Target, phosphoribosylformylglycinamidine synthase subunit PurS: MPTIVVEVMPKAELLDPQGKAVAGALARLGHSALHSVRVGKRFEITVDEVTDEVRTSVQRIAEEMLSNSVIEDVVGIHYPEEVAR

Starting binder, a nanobody (VHH): QVQLQESGGGLVQPGSSLRLSCAASGFDFGWLRMHWVRQAPGKGPEWVSSIGSFGSSAVYATSVKGRFSISRDNPSKTLYLQMNSLRPEDSAVYYCARAFYFSGERGSVNVDYRGQGTQVTVSS

Residues were numbered sequentially along each chain, not by an antibody scheme. The site on PurS comprised a helical face, including Arg55, Gln59, Arg60, Glu63 and Glu64, and a strand running from Glu72 to His78, followed by Tyr79. The nanobody approached it with all three complementarity-determining regions (CDRs), and CDR3 paired with the strand through backbone hydrogen bonds. All structures and changes in binding were computed, and none was checked by measurement.

## Round 1: position 111

Tryptophan in place of Val111, in CDR3, likely disfavored complex formation. The valine had only grazed target Arg85, and the variant could not be placed reliably on the target. So marginal a contact did not explain the loss. The starting sequence remained the working design.

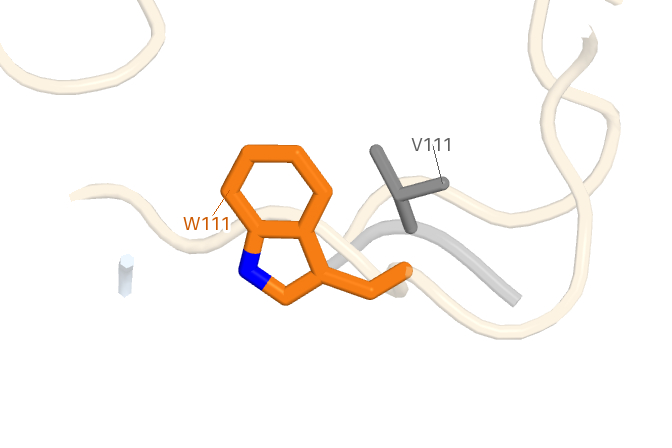
Tryptophan (orange) in place of Val111 (gray), overlaid on the earlier pose, with no target residue (blue in other close-ups) near enough to be drawn. These views use one predicted model apiece and draw its polar contacts as dashes; some don't hold up in repeat predictions, and the text doesn't count them.

## Round 2: position 31

With asparagine in place of Trp31, in CDR1, predicted binding improved. The tryptophan had rested against target Arg60, whereas asparagine only brushed Gln59 and Arg60, and binder Asn110 stopped packing against target Arg85. A small polar residue may have suited this charged surface, but the contacts alone did not account for the gain. Asn31 was carried forward.

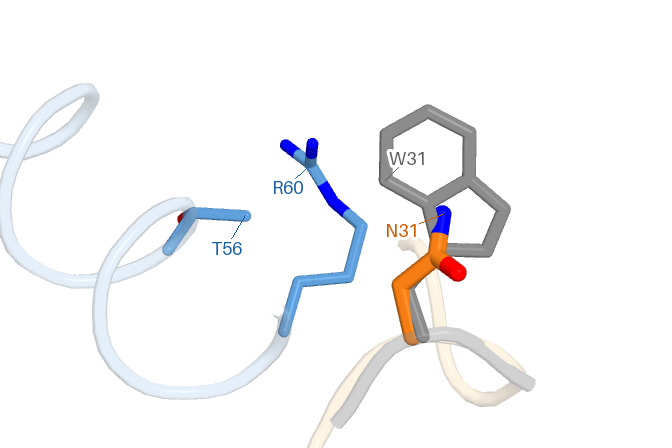
Asparagine in place of Trp31, with target Thr56 and Arg60.

## Round 3: position 33

The variant with lysine in place of Arg33, in CDR1, was predicted to be a far weaker binder than the working design. Arginine had formed a salt bridge with target Glu63 and a hydrogen bond to the backbone of target Val74, while its own backbone bonded to target Gln59. Lysine gave no dependable pose despite keeping the charge, perhaps because a single amine could not span the partners reached by the broad guanidinium group. Arg33 was retained.

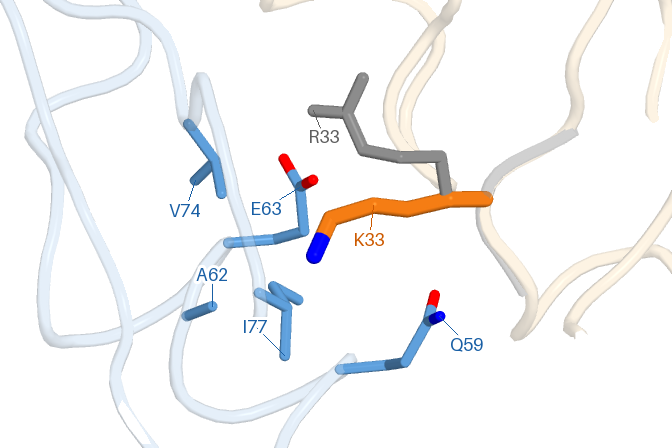
Lysine in place of Arg33, overlaid on the earlier pose, with target Gln59, Glu63 and Val74.

## Round 4: position 101

When glutamate was put in place of Tyr101, in CDR3, computed binding went up. Tyrosine had lain against target His78, Glu82, Val83 and Ala84. Glutamate instead packed against His78 and Tyr79 and hydrogen-bonded to the Tyr79 backbone. A carboxylate is a good acceptor for a backbone amide, and this anchor may have been worth more than contact with the target's tail. Glu101 joined the working design.

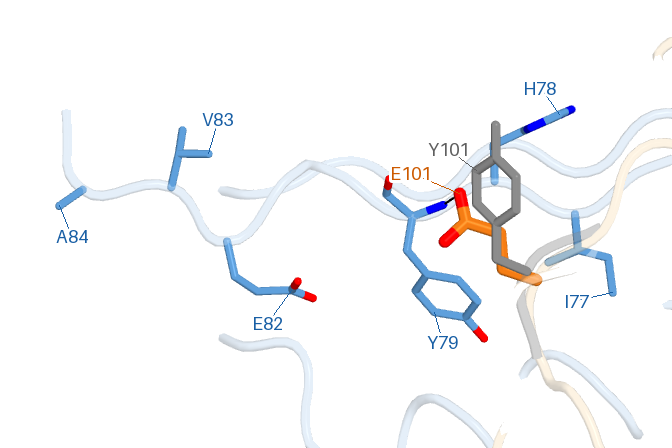
Glutamate in place of Tyr101, with target His78, Tyr79, Glu82, Val83 and Ala84.

## Round 5: position 54

For methionine in place of Phe54, in CDR2, predicted binding stayed about the same. The ring had leaned on target Glu63 and Glu64, while methionine scarcely reached Glu64. A backbone hydrogen bond to target Gln59 shifted from binder Ala99 to Phe100, and binder Glu101 lost its packing against target Tyr79. The ring apparently contributed little on this acidic patch. The edit was not kept.

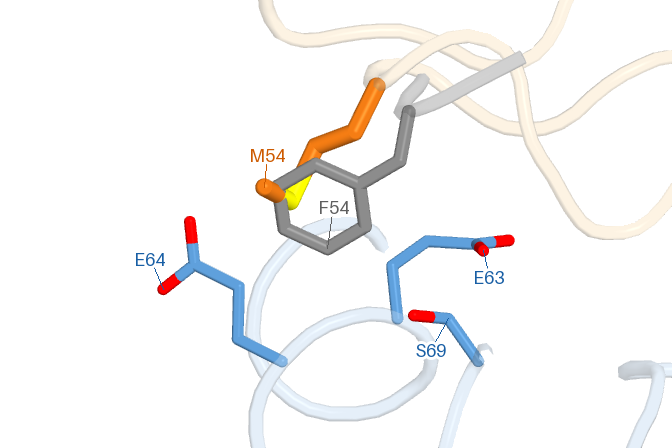
Methionine in place of Phe54, with target Glu63, Glu64 and Ser69.

## Round 6: position 101

Leucine in place of Glu101 was predicted to disfavor complex formation strongly. Glutamate had contacted target His78 and Tyr79, and the variant had no trustworthy placement. A leucine side chain cannot hydrogen-bond to the Tyr79 backbone, which suggested that this position needed polar character as well as packing. Glu101 stayed.

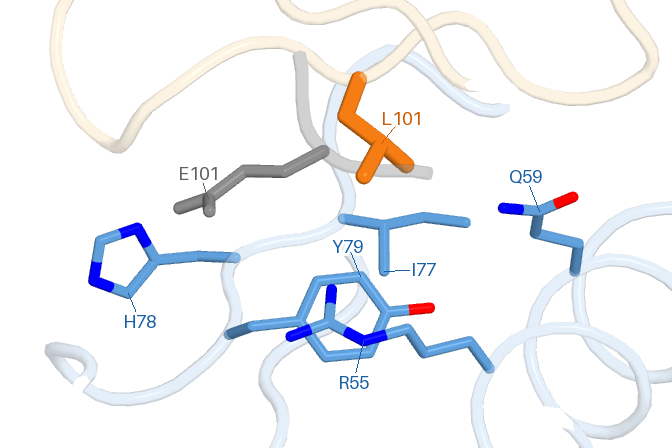
Leucine in place of Glu101, with target Ile77, His78 and Tyr79.

## Round 7: position 100

With glycine in place of Phe100, in CDR3, modelled binding weakened sharply. The phenyl ring had packed against target Arg55, Gln59 and Tyr79, bridging the helix and the end of the strand. No convincing complex was obtained without it. Glycine probably both emptied that space and loosened the loop, and the edit was dropped.

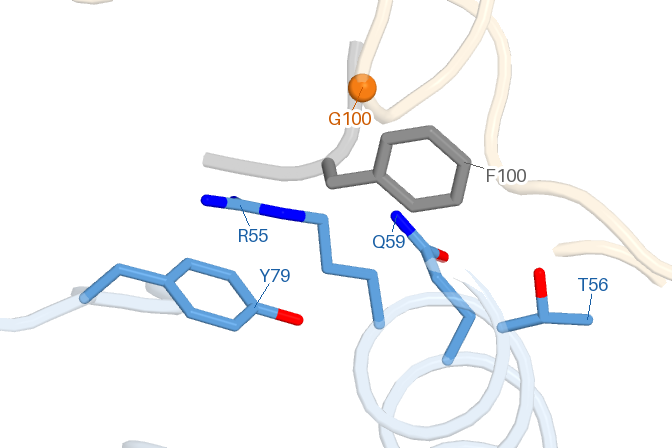
Glycine in place of Phe100, overlaid on the earlier pose, with target Arg55, Thr56, Gln59 and Tyr79.

## Round 8: position 57

Built from the working design, the variant with tyrosine in place of Ser57 was computed to be much the weaker binder. This CDR2 serine had hydrogen-bonded to the backbone of target Val74, whereas the variant's position on the target was uncertain. There may have been too little room for an aromatic ring so near the strand. Ser57 was retained.

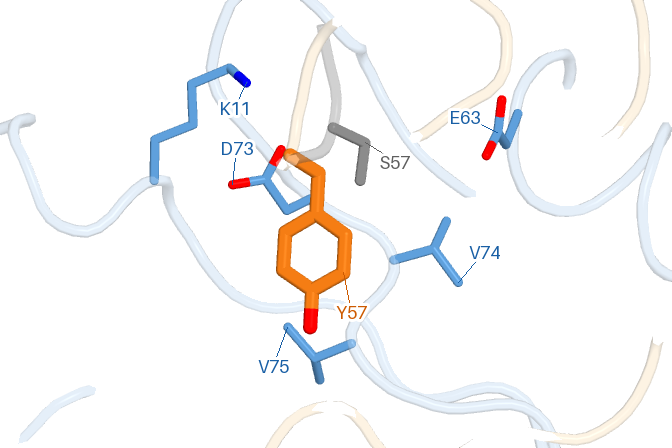
Tyrosine in place of Ser57, with target Lys11, Asp73, Val74 and Val75.

## Round 9: position 100

When isoleucine was put in place of Phe100, predicted binding fell steeply. The ring's contacts with target Arg55, Gln59 and Tyr79 gave way to a poorly defined complex. Hydrophobicity alone seemed insufficient, since a branched side chain lacks the flat face that a ring can offer to arginine and tyrosine. The working design was unchanged.

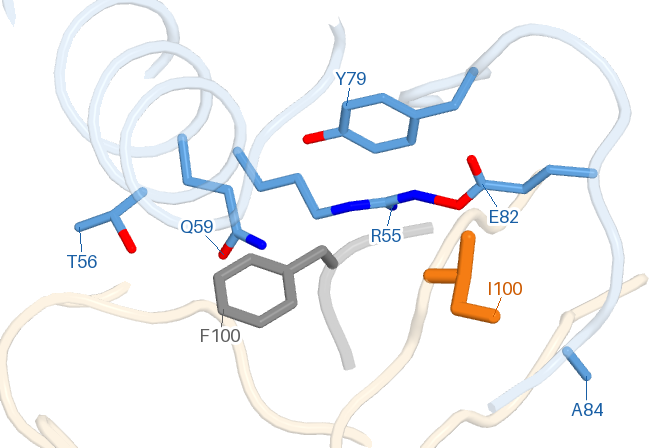
Isoleucine in place of Phe100, with target Arg55, Thr56, Gln59 and Tyr79.

## Round 10: position 102

For tyrosine in place of Phe102, in CDR3, computed binding went down markedly. Phenylalanine had lain along target Val74, Val75, Gly76 and Ile77, with a main-chain hydrogen bond to the Ile77 backbone. The variant added only a hydroxyl group, yet could not be positioned with confidence. That group may have been crowded, or left without a partner, on this nonpolar stretch. Phe102 was kept.

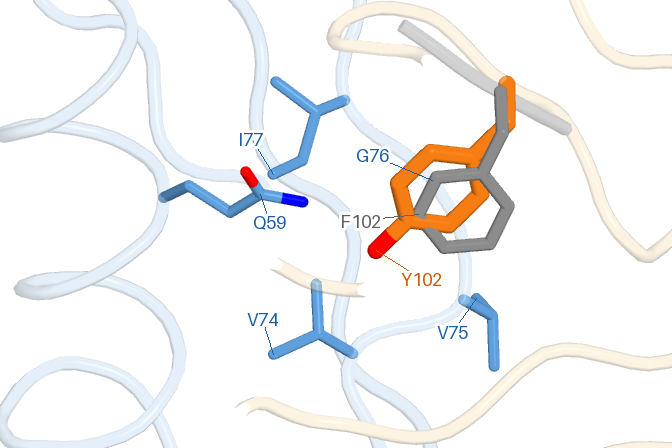
Tyrosine in place of Phe102, with target Gln59 and Val74 to Ile77.

## Round 11: position 104

Alanine in place of Gly104, in CDR3, likely favored complex formation. The backbone hydrogen bond with the main chain of target Val75 persisted, and the new methyl group settled against the same valine. The gain plausibly came from this added nonpolar contact, perhaps helped by a less flexible loop. Ala104 was carried forward.

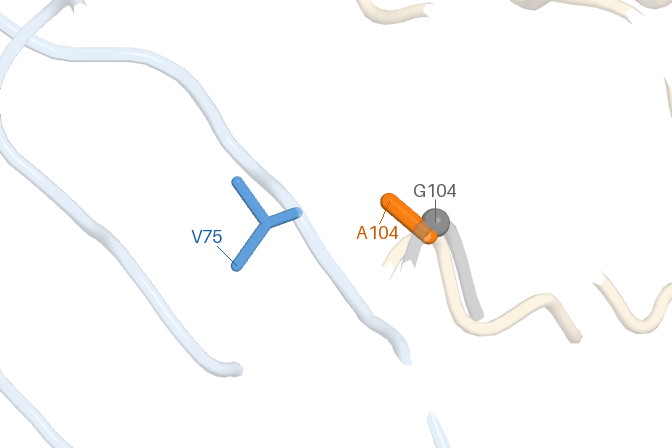
Alanine in place of Gly104, with target Val75.

## Round 12: position 52

With serine in place of Gly52, in CDR2, modelled binding improved. Glycine had hardly reached target Glu63. Serine packed against it, and neighboring binder Ser53 now hydrogen-bonded to it through both backbone and side chain. Packing against target Gln59 passed from binder Phe100 to Arg33. Binder Phe54 lost its packing against target Glu64, and binder Ser57 its bond to the backbone of target Val74. Surrounding the Glu63 carboxylate with donors appeared to outweigh these losses, and Ser52 entered the working design.

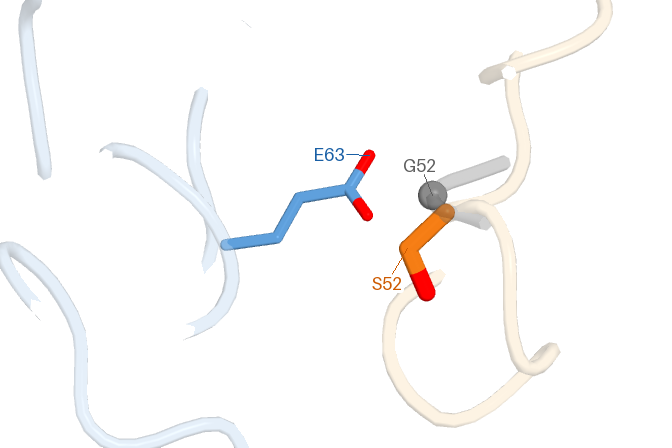
Serine in place of Gly52, with target Glu63.

## Round 13: position 100

The variant with aspartate in place of Phe100 was predicted to bind far more weakly than the working design. The ring had still rested on target Arg55 and Tyr79, and its replacement yielded no reliable pose. Although aspartate can pair with arginine, its short, charged side chain presumably could not make up for the lost aromatic surface. The edit was discarded.

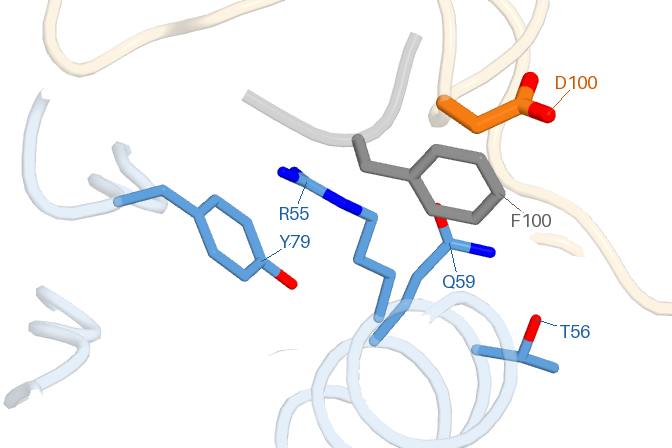
Aspartate in place of Phe100, overlaid on the earlier pose, with target Arg55, Thr56, Gln59 and Tyr79.

## Round 14: position 102

When isoleucine was put in place of Phe102, expected binding dropped greatly. Phenylalanine had covered the target strand from Val74 to Ile77, while the variant found no well-defined position. Together with the tyrosine result, this pointed to a need for both a flat shape and a nonpolar tip. Phe102 remained.

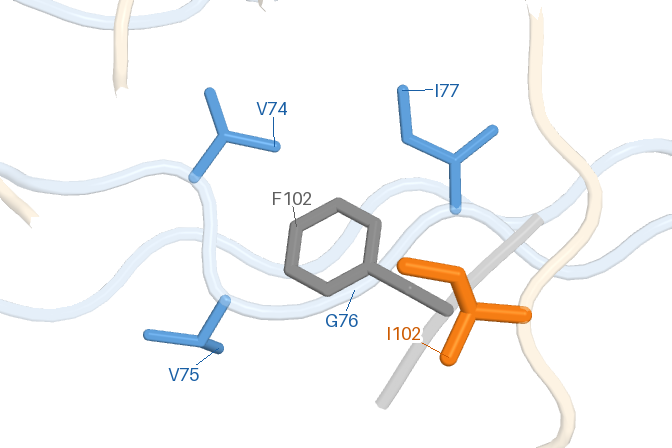
Isoleucine in place of Phe102, with target Val74 to Ile77.

## Round 15: position 33

For histidine in place of Arg33, predicted binding went down. Histidine kept the packing against target Gln59 and added hydrogen bonds to it, but the salt bridge with target Glu63 disappeared. Glu63 gained bonds from binder Ser52 and the Phe54 backbone while losing one from the Ser53 side chain. Binder Leu32 came to rest on Gln59, and binder Glu101 lost its bond to the backbone of target Tyr79. The new contacts seemed to compensate only in part, and Arg33 was retained.

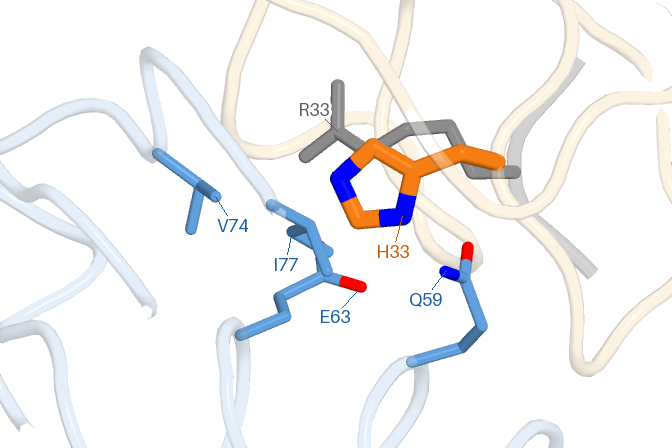
Histidine in place of Arg33, with target Gln59, Glu63, Val74 and Ile77.

## Round 16: position 32

Lysine in place of Leu32, in CDR1, likely disfavored complex formation. Leucine had made only glancing contact with target Gln59, and lysine merely skimmed Thr56 and Gln59. These contacts did not explain the decline. The edit was not adopted.

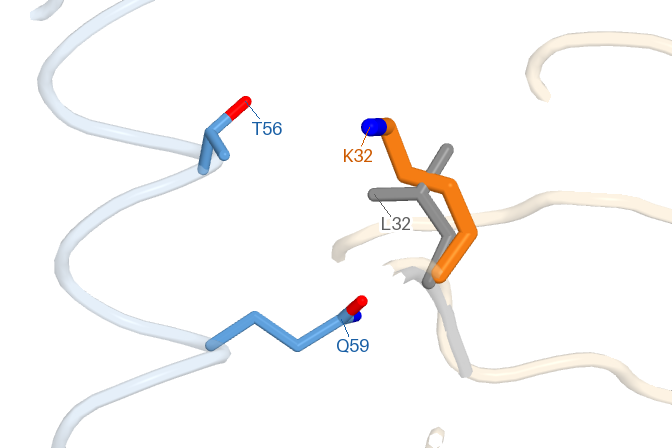
Lysine in place of Leu32, with target Thr56 and Gln59.

## Round 17: position 100

With valine in place of Phe100, computed binding weakened severely. The variant gave no credible pose to replace the one in which the ring met target Arg55 and Tyr79. Like isoleucine, valine branches close to the backbone, and it probably lacked the reach and shape to engage both residues. Phe100 stayed.

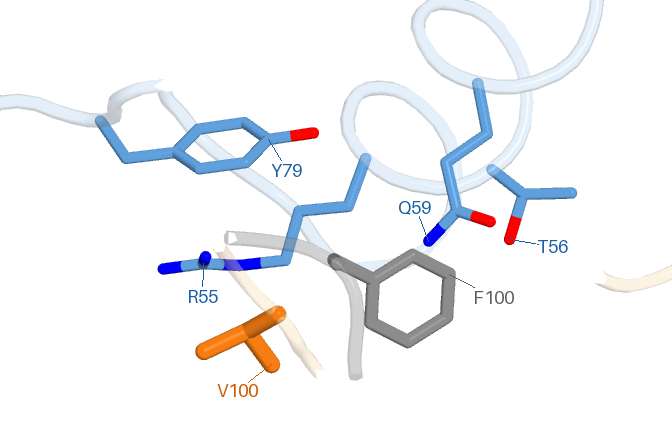
Valine in place of Phe100, with target Arg55, Thr56, Gln59 and Tyr79.

## Round 18: position 54

The variant with methionine in place of Phe54, now built on a working design containing Ala104 and Ser52, was predicted to be neither clearly stronger nor weaker. Phenylalanine by then only grazed target Glu64, and methionine made no persistent contact, consistent with a peripheral role for this side chain. Phe54 was left in place.

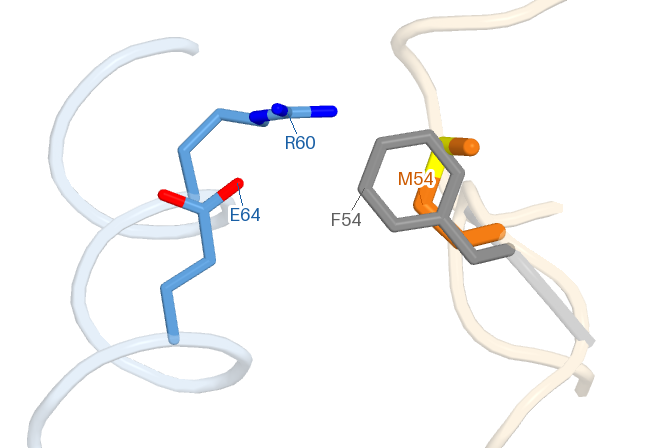
Methionine in place of Phe54, with target Arg60 and Glu64.

## Round 19: position 31

When methionine was put in place of Asn31, modelled binding held roughly steady. Asparagine had by this stage formed a hydrogen bond with target Arg60, and methionine packed against that residue instead. Arginine offers both a polar head and a hydrocarbon stem, so the two contacts may have been of similar value. Asn31 was kept.

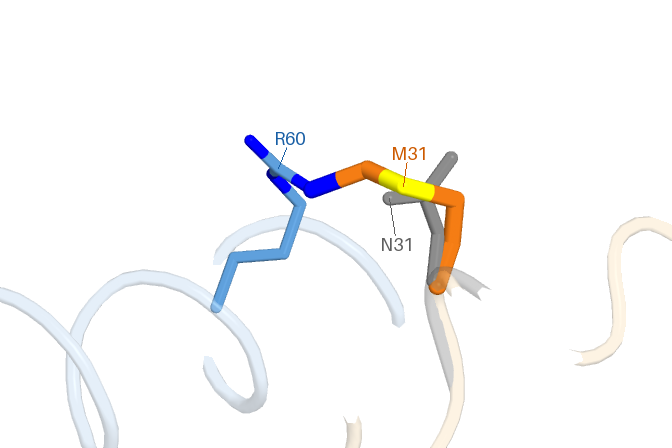
Methionine in place of Asn31, with target Arg60.

## Resulting design and site preferences

The best design overall: QVQLQESGGGLVQPGSSLRLSCAASGFDFGNLRMHWVRQAPGKGPEWVSSISSFGSSAVYATSVKGRFSISRDNPSKTLYLQMNSLRPEDSAVYYCARAFEFSAERGSVNVDYRGQGTQVTVSS

It carried asparagine in place of Trp31, serine in place of Gly52, glutamate in place of Tyr101 and alanine in place of Gly104. It was predicted to bind far better than the starting nanobody, although confidence in the modelled interface was only moderate.

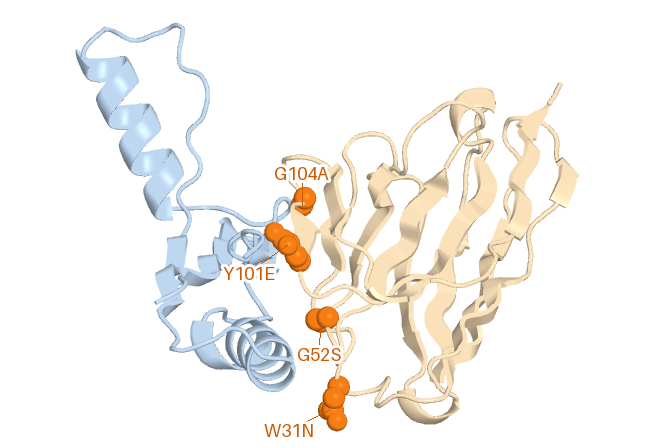
The final complex, with the target in pale blue, the binder in pale orange and the side chains that differ from the start as orange spheres.

The predictions favored a binder whose CDR3 followed the target strand, with the backbones of positions 102 and 104 bonded to target Ile77 and Val75. Phenylalanine was preferred at binder position 100, against target Arg55 and Tyr79, and at 102, over the nonpolar stretch of the strand. Position 101 did best with glutamate, which reached the backbone of target Tyr79, and 104 with a methyl group against target Val75.

On the helix, the predictions favored engaging target Glu63 with arginine at binder position 33 and small polar residues at 52 and 53. There was more latitude at position 54, which accepted phenylalanine or methionine, and at 31, where asparagine outperformed tryptophan and methionine later roughly matched it.

The predictions argued most strongly against small, aliphatic or acidic replacements for binder Phe100, tyrosine or isoleucine at 102, leucine at 101, lysine at 33 and a bulky tyrosine at 57. Histidine at 33, lysine at 32 and tryptophan at 111 were also disfavored, though less severely.